# An antibody Fv against a bacterial DNA repair protein

The starting design was an antibody Fv lying across the strands and a helical face of its target, a DNA repair protein from Pseudomonadota. Nothing was measured in the lab: every structure and every effect described here is a computer prediction.

Target: MNTMTVDDFHATIEFDPELDMFRGEILGLNGGADFYGKNPKELRTELKRSLQTFLDVCKEKGIEPRRHIA

Starting Fv: VH: EVQLVESGGGLVQPGGSLRLSCAASGFTVSDYYMHWVRQAPGKGLEWVASIDTSRDYTYYADSVKGRFTISADTSKNTAYLQMNSLRAEDTAVYYCARSDHRRYSRGMDYWGQGTLVTVSS VL: DIQMTQSPSSLSASVGDRVTITCRASQSIFIKLAWYQQKPGKAPKLLIYSADKLASGVPSRFSGSRSGTDFTLTISSLQPEDFATYYCQQDYSALSITFGQGTKVEIK

Predicted starting complex, target first:
Amino acid sequence: MNTMTVDDFHATIEFDPELDMFRGEILGLNGGADFYGKNPKELRTELKRSLQTFLDVCKEKGIEPRRHIA
Amino acid sequence: EVQLVESGGGLVQPGGSLRLSCAASGFTVSDYYMHWVRQAPGKGLEWVASIDTSRDYTYYADSVKGRFTISADTSKNTAYLQMNSLRAEDTAVYYCARSDHRRYSRGMDYWGQGTLVTVSS
Amino acid sequence: DIQMTQSPSSLSASVGDRVTITCRASQSIFIKLAWYQQKPGKAPKLLIYSADKLASGVPSRFSGSRSGTDFTLTISSLQPEDFATYYCQQDYSALSITFGQGTKVEIK
Repeated sequence: MNTMTVDDFHATIEFDPELDMFRGEILGLNGGADFYGKNPKELRTELKRSLQTFLDVCKEKGIEPRRHIA
Repeated sequence: EVQLVESGGGLVQPGGSLRLSCAASGFTVSDYYMHWVRQAPGKGLEWVASIDTSRDYTYYADSVKGRFTISADTSKNTAYLQMNSLRAEDTAVYYCARSDHRRYSRGMDYWGQGTLVTVSS
Repeated sequence: DIQMTQSPSSLSASVGDRVTITCRASQSIFIKLAWYQQKPGKAPKLLIYSADKLASGVPSRFSGSRSGTDFTLTISSLQPEDFATYYCQQDYSALSITFGQGTKVEIK
């Protein structure tokens, strides 16, 4: 399980042995946003939550949320 | 041994500028978020700015956005805070700290000793 | 921004007392909460990360717990060296890091 997609956002997934959970990191953002879950259902839910928080902060601060890909 | 040493604090007039340095040893700055956190006299901790040089991410508190610039020189293993248009409310001890950007939510595990910035007429 | 409401603002306790300090997040932050200790004139020291993980070199009398958006730091048996101010900190989004306002612990 290397990648996951929700609402046109892609995330990489890796196991975190200290937390005994999977960690996702959302790609293509103009900043860092990660999330954790024990299974794919939790990961998709937490991806959406983390993404929404990131987008809300971007709107509040006037930051373009997506990074241009060269 | 992990160590962070801040320098560059001092007395400056309102509207002036200062550049703070945070020299790191015992780790590579590109493996971590580097943070600036300040504390006004008798007050609590206030996050100022963060940088992740491996992904070119920079973040700022609203109170300093547009006036302060965080940067790093990985060849010198040093982070910087360029502070422009300084105001009296920027008077504080400025700490640098690190946190692991590969394993988010590991806290700021090492801090420097702080450097005092006083903005006064 | 995510607000961290820390309580109490201060407390007095005796050596050997069990002390609890709470932080409440204004929204879910999962486990992305840390606790710091700061003594006068010193830099903060990390005590707890990821809500309940003890940082390296920190005595086991310190512990953290989470119930929803409520986070607790507990000192099971207060020692004289625990006289300090304690801060919680969230980093749910790297774009916005916030600290609680602090809790000053005074030894009677």

Antibody residues are marked HC (heavy chain) or LC (light chain) and numbered sequentially along each chain; unmarked residues belong to the target.

CDR-H3 reached the strands and the acidic residues Asp16 and Glu18, while CDR-H2 covered the loop from Asn30 to Gly32. CDR-L1 lay by Asp34 and Tyr36, and CDR-L3 rested on the helix from Ser50 to Val57. Each mutant was built on and compared with the best design so far, called the reference.

## CDR-H3 and the acidic patch

The first mutant combined HC Tyr59Phe + HC Arg103Ile + LC Leu95Gly. HC Tyr59 had hydrogen-bonded to the Gly32 backbone, HC Arg103 had grazed Phe15, Asp16 and Tyr36, and LC Leu95 had rested on Phe54 and Val57. Predicted binding was greatly reduced, and the complex could no longer be placed reliably. A hydroxyl, a charge and a hydrophobic contact disappeared together, so no single loss could be blamed.

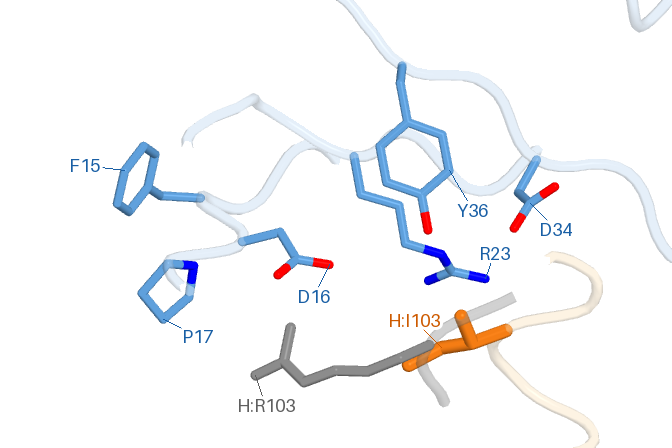
HC Arg103Ile near Phe15, Asp16 and Tyr36, with the old side chain gray, the new one orange and target residues blue. Dashes in these pictures mark polar contacts in a single prediction; the discussion ignores those that don't recur across predictions.

HC Arg103Tyr + HC Arg106Lys changed the same lightly engaged arginine and another that formed salt bridges with Asp16 and Glu18. This left predicted binding essentially unchanged. The tyrosine hydrogen-bonded to Glu14, and the lysine kept only the Glu18 bridge. Retaining a positive charge beside Glu18 may have been enough.

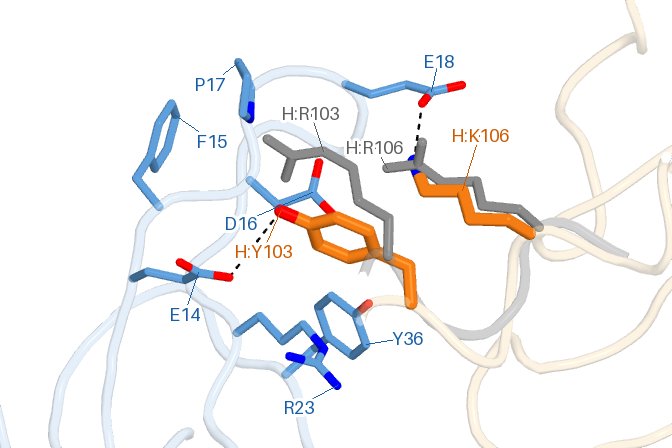
HC Arg103Tyr + HC Arg106Lys beside Glu14, Asp16 and Glu18.

## CDR-L1 and the glycine loop

In LC Phe30Tyr + LC Lys32Arg, the old phenylalanine had touched Met21 and Tyr36, and the lysine had paired with Asp34. Predicted binding stayed about the same. The tyrosine added a hydrogen bond to Glu42, while the arginine kept the salt bridge and leaned on Tyr36. These extra contacts brought no evident gain.

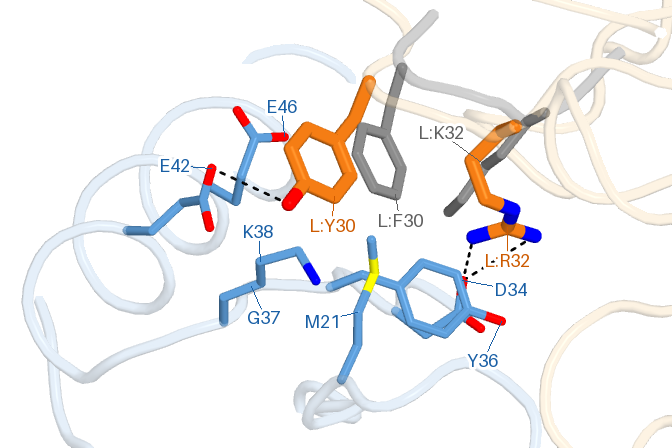
LC Phe30Tyr + LC Lys32Arg among Met21, Asp34, Tyr36 and Glu42.

HC Tyr57His + LC Phe30Ser shrank that phenylalanine along with a tyrosine that covered Asn30 to Gly32 and Arg67 and hydrogen-bonded to the Gly31 backbone. Again, predicted binding was about unchanged. The histidine retained Gly31 and Arg67, and the serine only skimmed Tyr36 and Glu46. LC Ile31 picked up Tyr36, perhaps compensating for the missing ring.

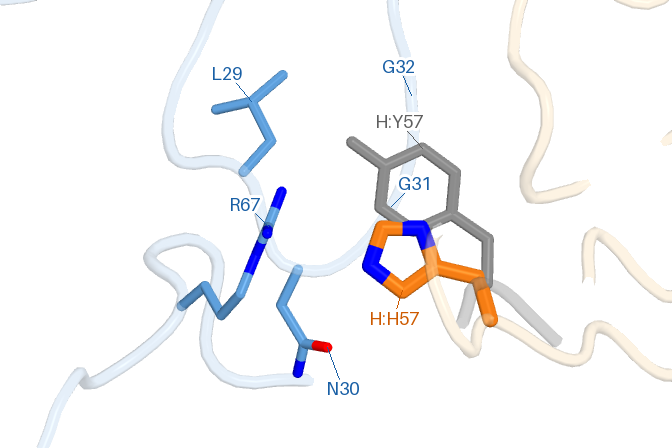
HC Tyr57His by Gly31 and Arg67.

HC Tyr57Trp + LC Ser93Val enlarged the same tyrosine and replaced a serine that made only glancing contact with Thr53 and Val57. Predicted binding improved, and this mutant became the reference. The tryptophan lay over Asn30 to Gly32, the valine nestled against Thr53 and Phe54, and LC Ala94 gained a backbone-to-backbone hydrogen bond with Gly32. Glycines expose a flat surface that suits a broad ring, and valine offers Phe54 a nonpolar partner, so either mutation could have contributed.

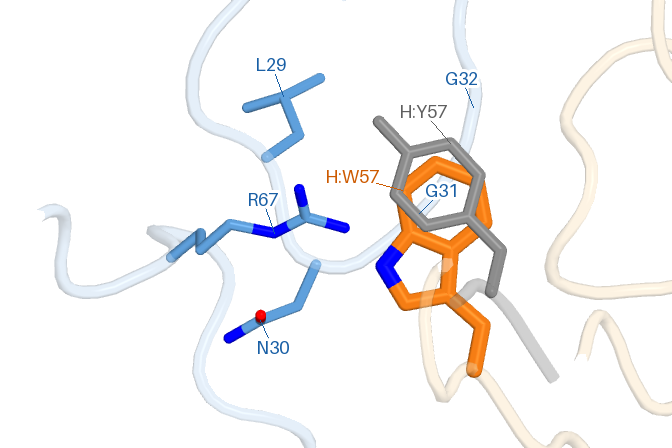
HC Tyr57Trp over Asn30, Gly31 and Gly32.

## The CDR3 loops

Next came HC Arg102Lys + LC Asp91Ile. The arginine's backbone had hydrogen-bonded to Arg23, whereas the aspartate had no lasting contact with the target. The pair improved predicted binding and was carried forward. The lysine kept the backbone bond and reached Glu14 for a salt bridge, despite the nearby positive charge of Arg23. The isoleucine made no steady contact either, so any contribution was presumably indirect, perhaps through the shape of CDR-L3.

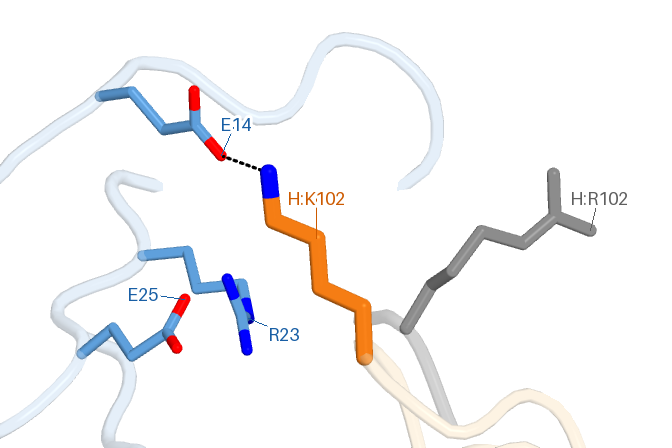
HC Arg102Lys near Glu14, Arg23 and Glu25.

HC Lys102Ser + LC Leu95Phe altered that new lysine and the leucine then sitting against Gly31, Phe54, Val57 and Cys58. Predicted binding was reduced. The serine kept just the backbone bond to Arg23, and the phenylalanine touched the same residues as leucine had. Losing a positive charge near the acidic strand, or crowding the hydrophobic site, could explain the drop.

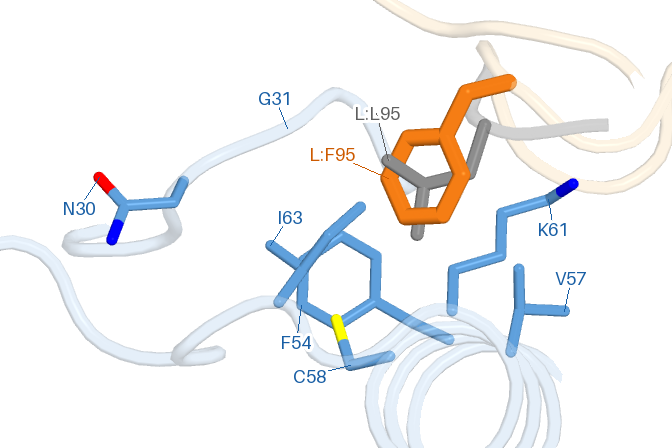
LC Leu95Phe against Gly31, Phe54, Val57 and Cys58.

HC Tyr104Lys + LC Tyr49Arg swapped two rings for positive charges. HC Tyr104 had covered Gly32 to Asp34, hydrogen-bonding to the latter, and LC Tyr49 had lain against Glu18 and hydrogen-bonded to it. The result was reduced predicted binding. Salt bridges formed with Asp34 and Glu18, but the lysine covered less of the loop and came close to Arg23. Exposed ion pairs probably could not replace the fit of the tyrosines.

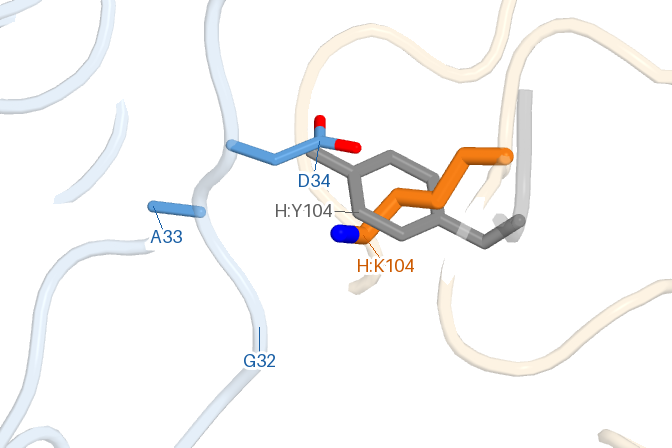
HC Tyr104Lys beside Gly32, Ala33 and Asp34.

The following mutant was HC Arg106His + LC Ser28Trp + LC Tyr92Asp. The arginine had paired with Glu18 and the serine had brushed Arg49. The tyrosine had stretched along Arg49, Ser50 and Thr53, hydrogen-bonding to Glu46 and the Ser50 backbone. Predicted binding was sharply reduced, and the Fv shifted on the target. The histidine hydrogen-bonded to Asp16 and Glu18 and the tryptophan met Glu46 and Arg49, but the aspartate lost hold of the helix. A short acid seems ill suited near Glu46, although the lost HC salt bridge may also have mattered.

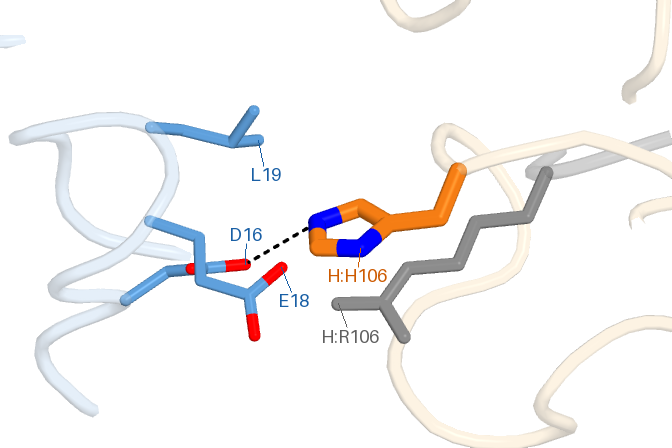
HC Arg106His near Asp16, Glu18 and Leu19.

## The light chain along the helix

LC Phe30Ser + LC Tyr92Leu + LC Val93Leu changed the same tyrosine, the phenylalanine then spanning Met21, Tyr36, Glu42 and Glu46, and the valine against Ala33, Thr53 and Phe54. Here predicted binding was reduced. LC Leu93 preserved the valine's contacts, but LC Leu92 reached only Thr53 and the serine made little contact. Since LC Phe30Ser had been tolerated earlier, the ring at LC 92 was the likelier loss.

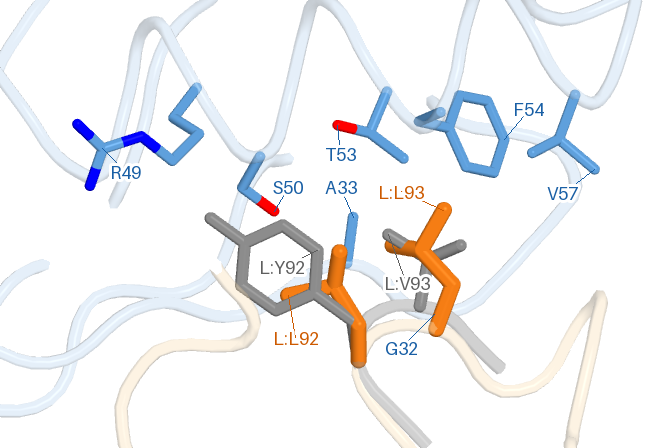
LC Tyr92Leu + LC Val93Leu along Arg49, Ser50, Thr53 and Phe54.

LC Phe30Met + LC Tyr49Gly replaced that phenylalanine and the tyrosine against Glu18. This, too, reduced predicted binding. The methionine retained Tyr36 and Glu46, while the glycine lost Glu18. As with LC Tyr49Arg, the result suggested that this framework tyrosine was useful, though neither mutation was tested alone.

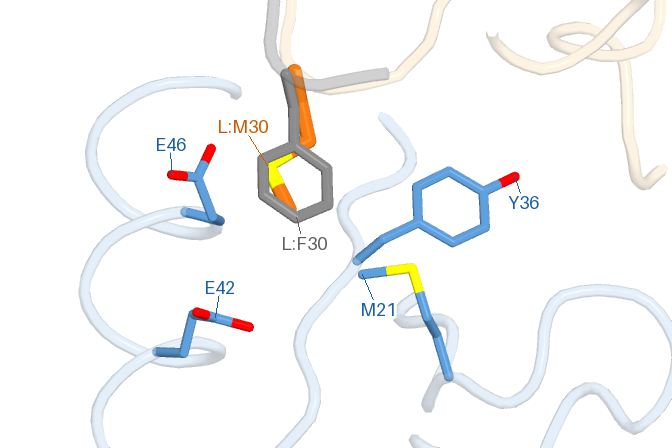
LC Phe30Met among Met21, Tyr36, Glu42 and Glu46.

In HC Arg55His + LC Tyr92Lys, the helix-bound tyrosine was changed alongside an arginine whose backbone then hydrogen-bonded to Arg67. Predicted binding came out reduced. The histidine held no steady contact, and the lysine touched Ser50 and Thr53 without pairing with Glu46. A flexible chain may have covered the helix less well than a ring.

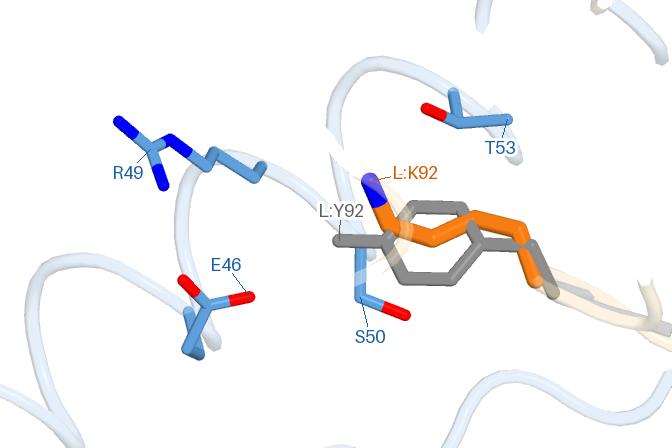
LC Tyr92Lys by Glu46, Arg49, Ser50 and Thr53.

HC Arg55Leu + HC Tyr59Arg + LC Tyr92Gln revisited both positions and added a tyrosine that then touched Ile63. The combination reduced predicted binding. The leucine met Arg67 and the new arginine hydrogen-bonded to Asn30, but HC Trp57 lost Asn30 and the glutamine touched only Thr53. Poorer coverage of the helix was again plausible, though the CDR-H2 mutations could have shared the cost.

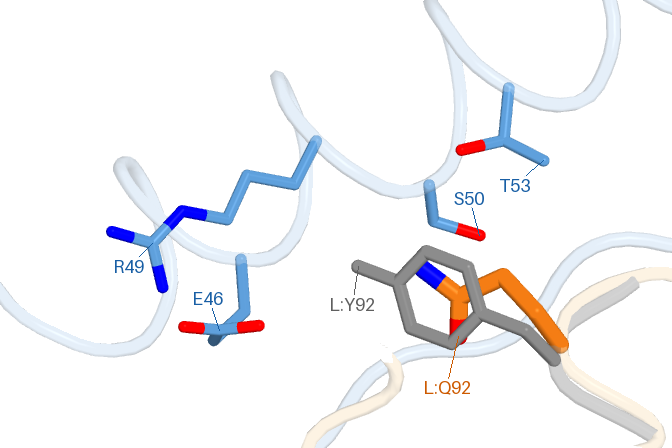
LC Tyr92Gln near Arg49, Ser50 and Thr53.

HC Lys102Glu + LC Lys32Arg + LC Ala94Pro affected the lysines paired with Glu14 and Asp34, respectively, and the alanine bonded to the Gly32 backbone. Predicted binding was reduced relative to the reference. The glutamate lost the Glu14 bridge and sat near the like-charged Glu25, and proline, which has no backbone NH, lost the Gly32 bond. The arginine kept Asp34 and had been tolerated before, making the other two mutations likelier causes.

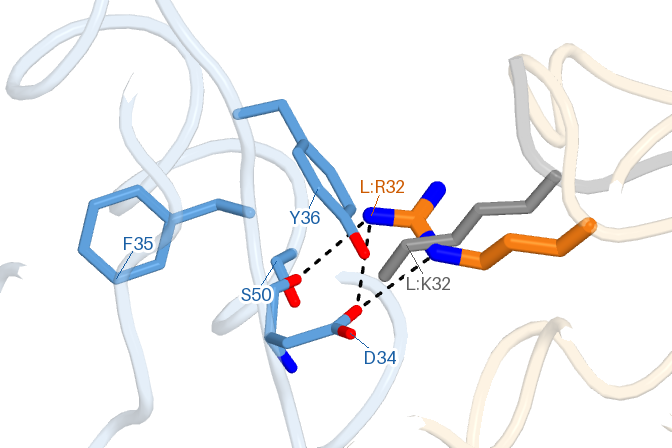
LC Lys32Arg beside Asp34 and Tyr36.

HC Thr58Ile + LC Phe30His + LC Tyr92Phe changed a threonine with no steady target contact, the phenylalanine by Tyr36 and Glu42, and the tyrosine on the helix. Predicted binding improved, making this the new reference. The histidine hydrogen-bonded to Glu42 while still touching Tyr36 and Glu46. LC Phe92 covered Arg49, Ser50 and Thr53 without the tyrosine's hydrogen bonds, suggesting that the ring mattered more than the hydroxyl. The isoleucine stayed clear of the target, and HC Lys102 lost its Glu14 bridge, so that bridge was apparently dispensable. The contacts did not reveal which mutation drove the gain.

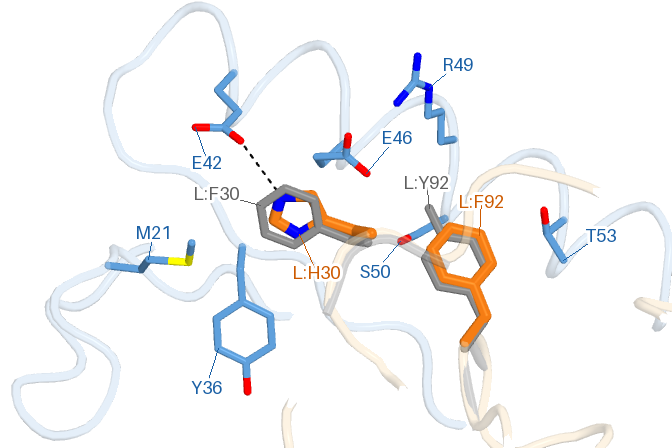
LC Phe30His + LC Tyr92Phe near Tyr36, Glu42, Arg49 and Thr53.

## The edge of the strands

HC Arg103Lys + LC Ile31Val shortened an arginine that by then bridged Glu14 and Asp16, and an isoleucine against Tyr36. Predicted binding was effectively unchanged, so the reference stood. The lysine kept the Asp16 bridge and the valine just grazed Met21, suggesting some latitude at both positions.

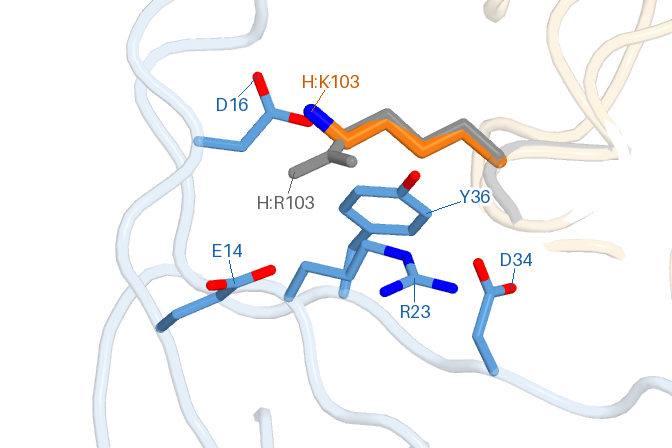
HC Arg103Lys among Glu14, Asp16 and Arg23.

## The assembled interface

The best design carried HC Tyr57Trp + HC Thr58Ile + HC Arg102Lys and LC Phe30His + LC Asp91Ile + LC Tyr92Phe + LC Ser93Val. Its predicted binding was greatly improved over the start, and its interface was modelled with confidence.

Final Fv: VH: EVQLVESGGGLVQPGGSLRLSCAASGFTVSDYYMHWVRQAPGKGLEWVASIDTSRDWIYYADSVKGRFTISADTSKNTAYLQMNSLRAEDTAVYYCARSDHKRYSRGMDYWGQGTLVTVSS VL: DIQMTQSPSSLSASVGDRVTITCRASQSIHIKLAWYQQKPGKAPKLLIYSADKLASGVPSRFSGSRSGTDFTLTISSLQPEDFATYYCQQIFVALSITFGQGTKVEIK

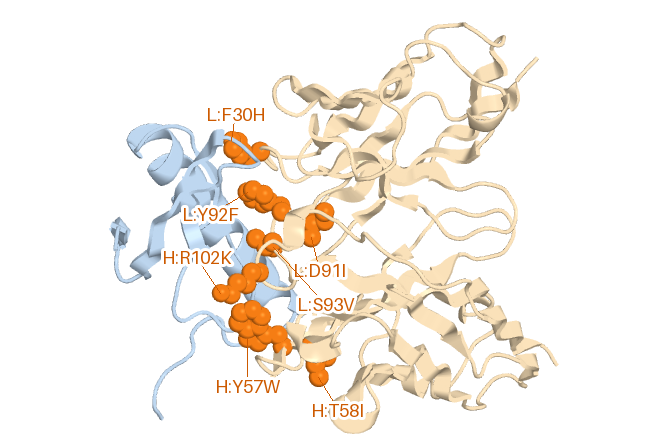
The whole final complex, with the target pale blue, the binder pale orange and side chains that differ from the start as orange spheres.

## What the target wants

Because mutations came in groups, preferences at individual positions remain inferences. Along the helix, the predictions favor an aromatic ring at LC 92 against Arg49, Ser50 and Thr53, with valine at LC 93 and leucine at LC 95 around Phe54. On the glycine loop, they favor broad rings, HC Trp57 and HC Tyr104, and a free backbone NH at LC 94.

The acidic residues appear to suit positive side chains at HC 102 and HC 106 and, facing Asp34, at LC 32. HC 103 accepted arginine, lysine or tyrosine. Glu18 seems to prefer keeping LC Tyr49, while LC 30 was fairly permissive, with histidine in the best design.

The predictions argue against nonaromatic residues at LC 92, an acid at HC 102, proline at LC 94, glycine or phenylalanine at LC 95, and trading well-seated tyrosines for salt bridges.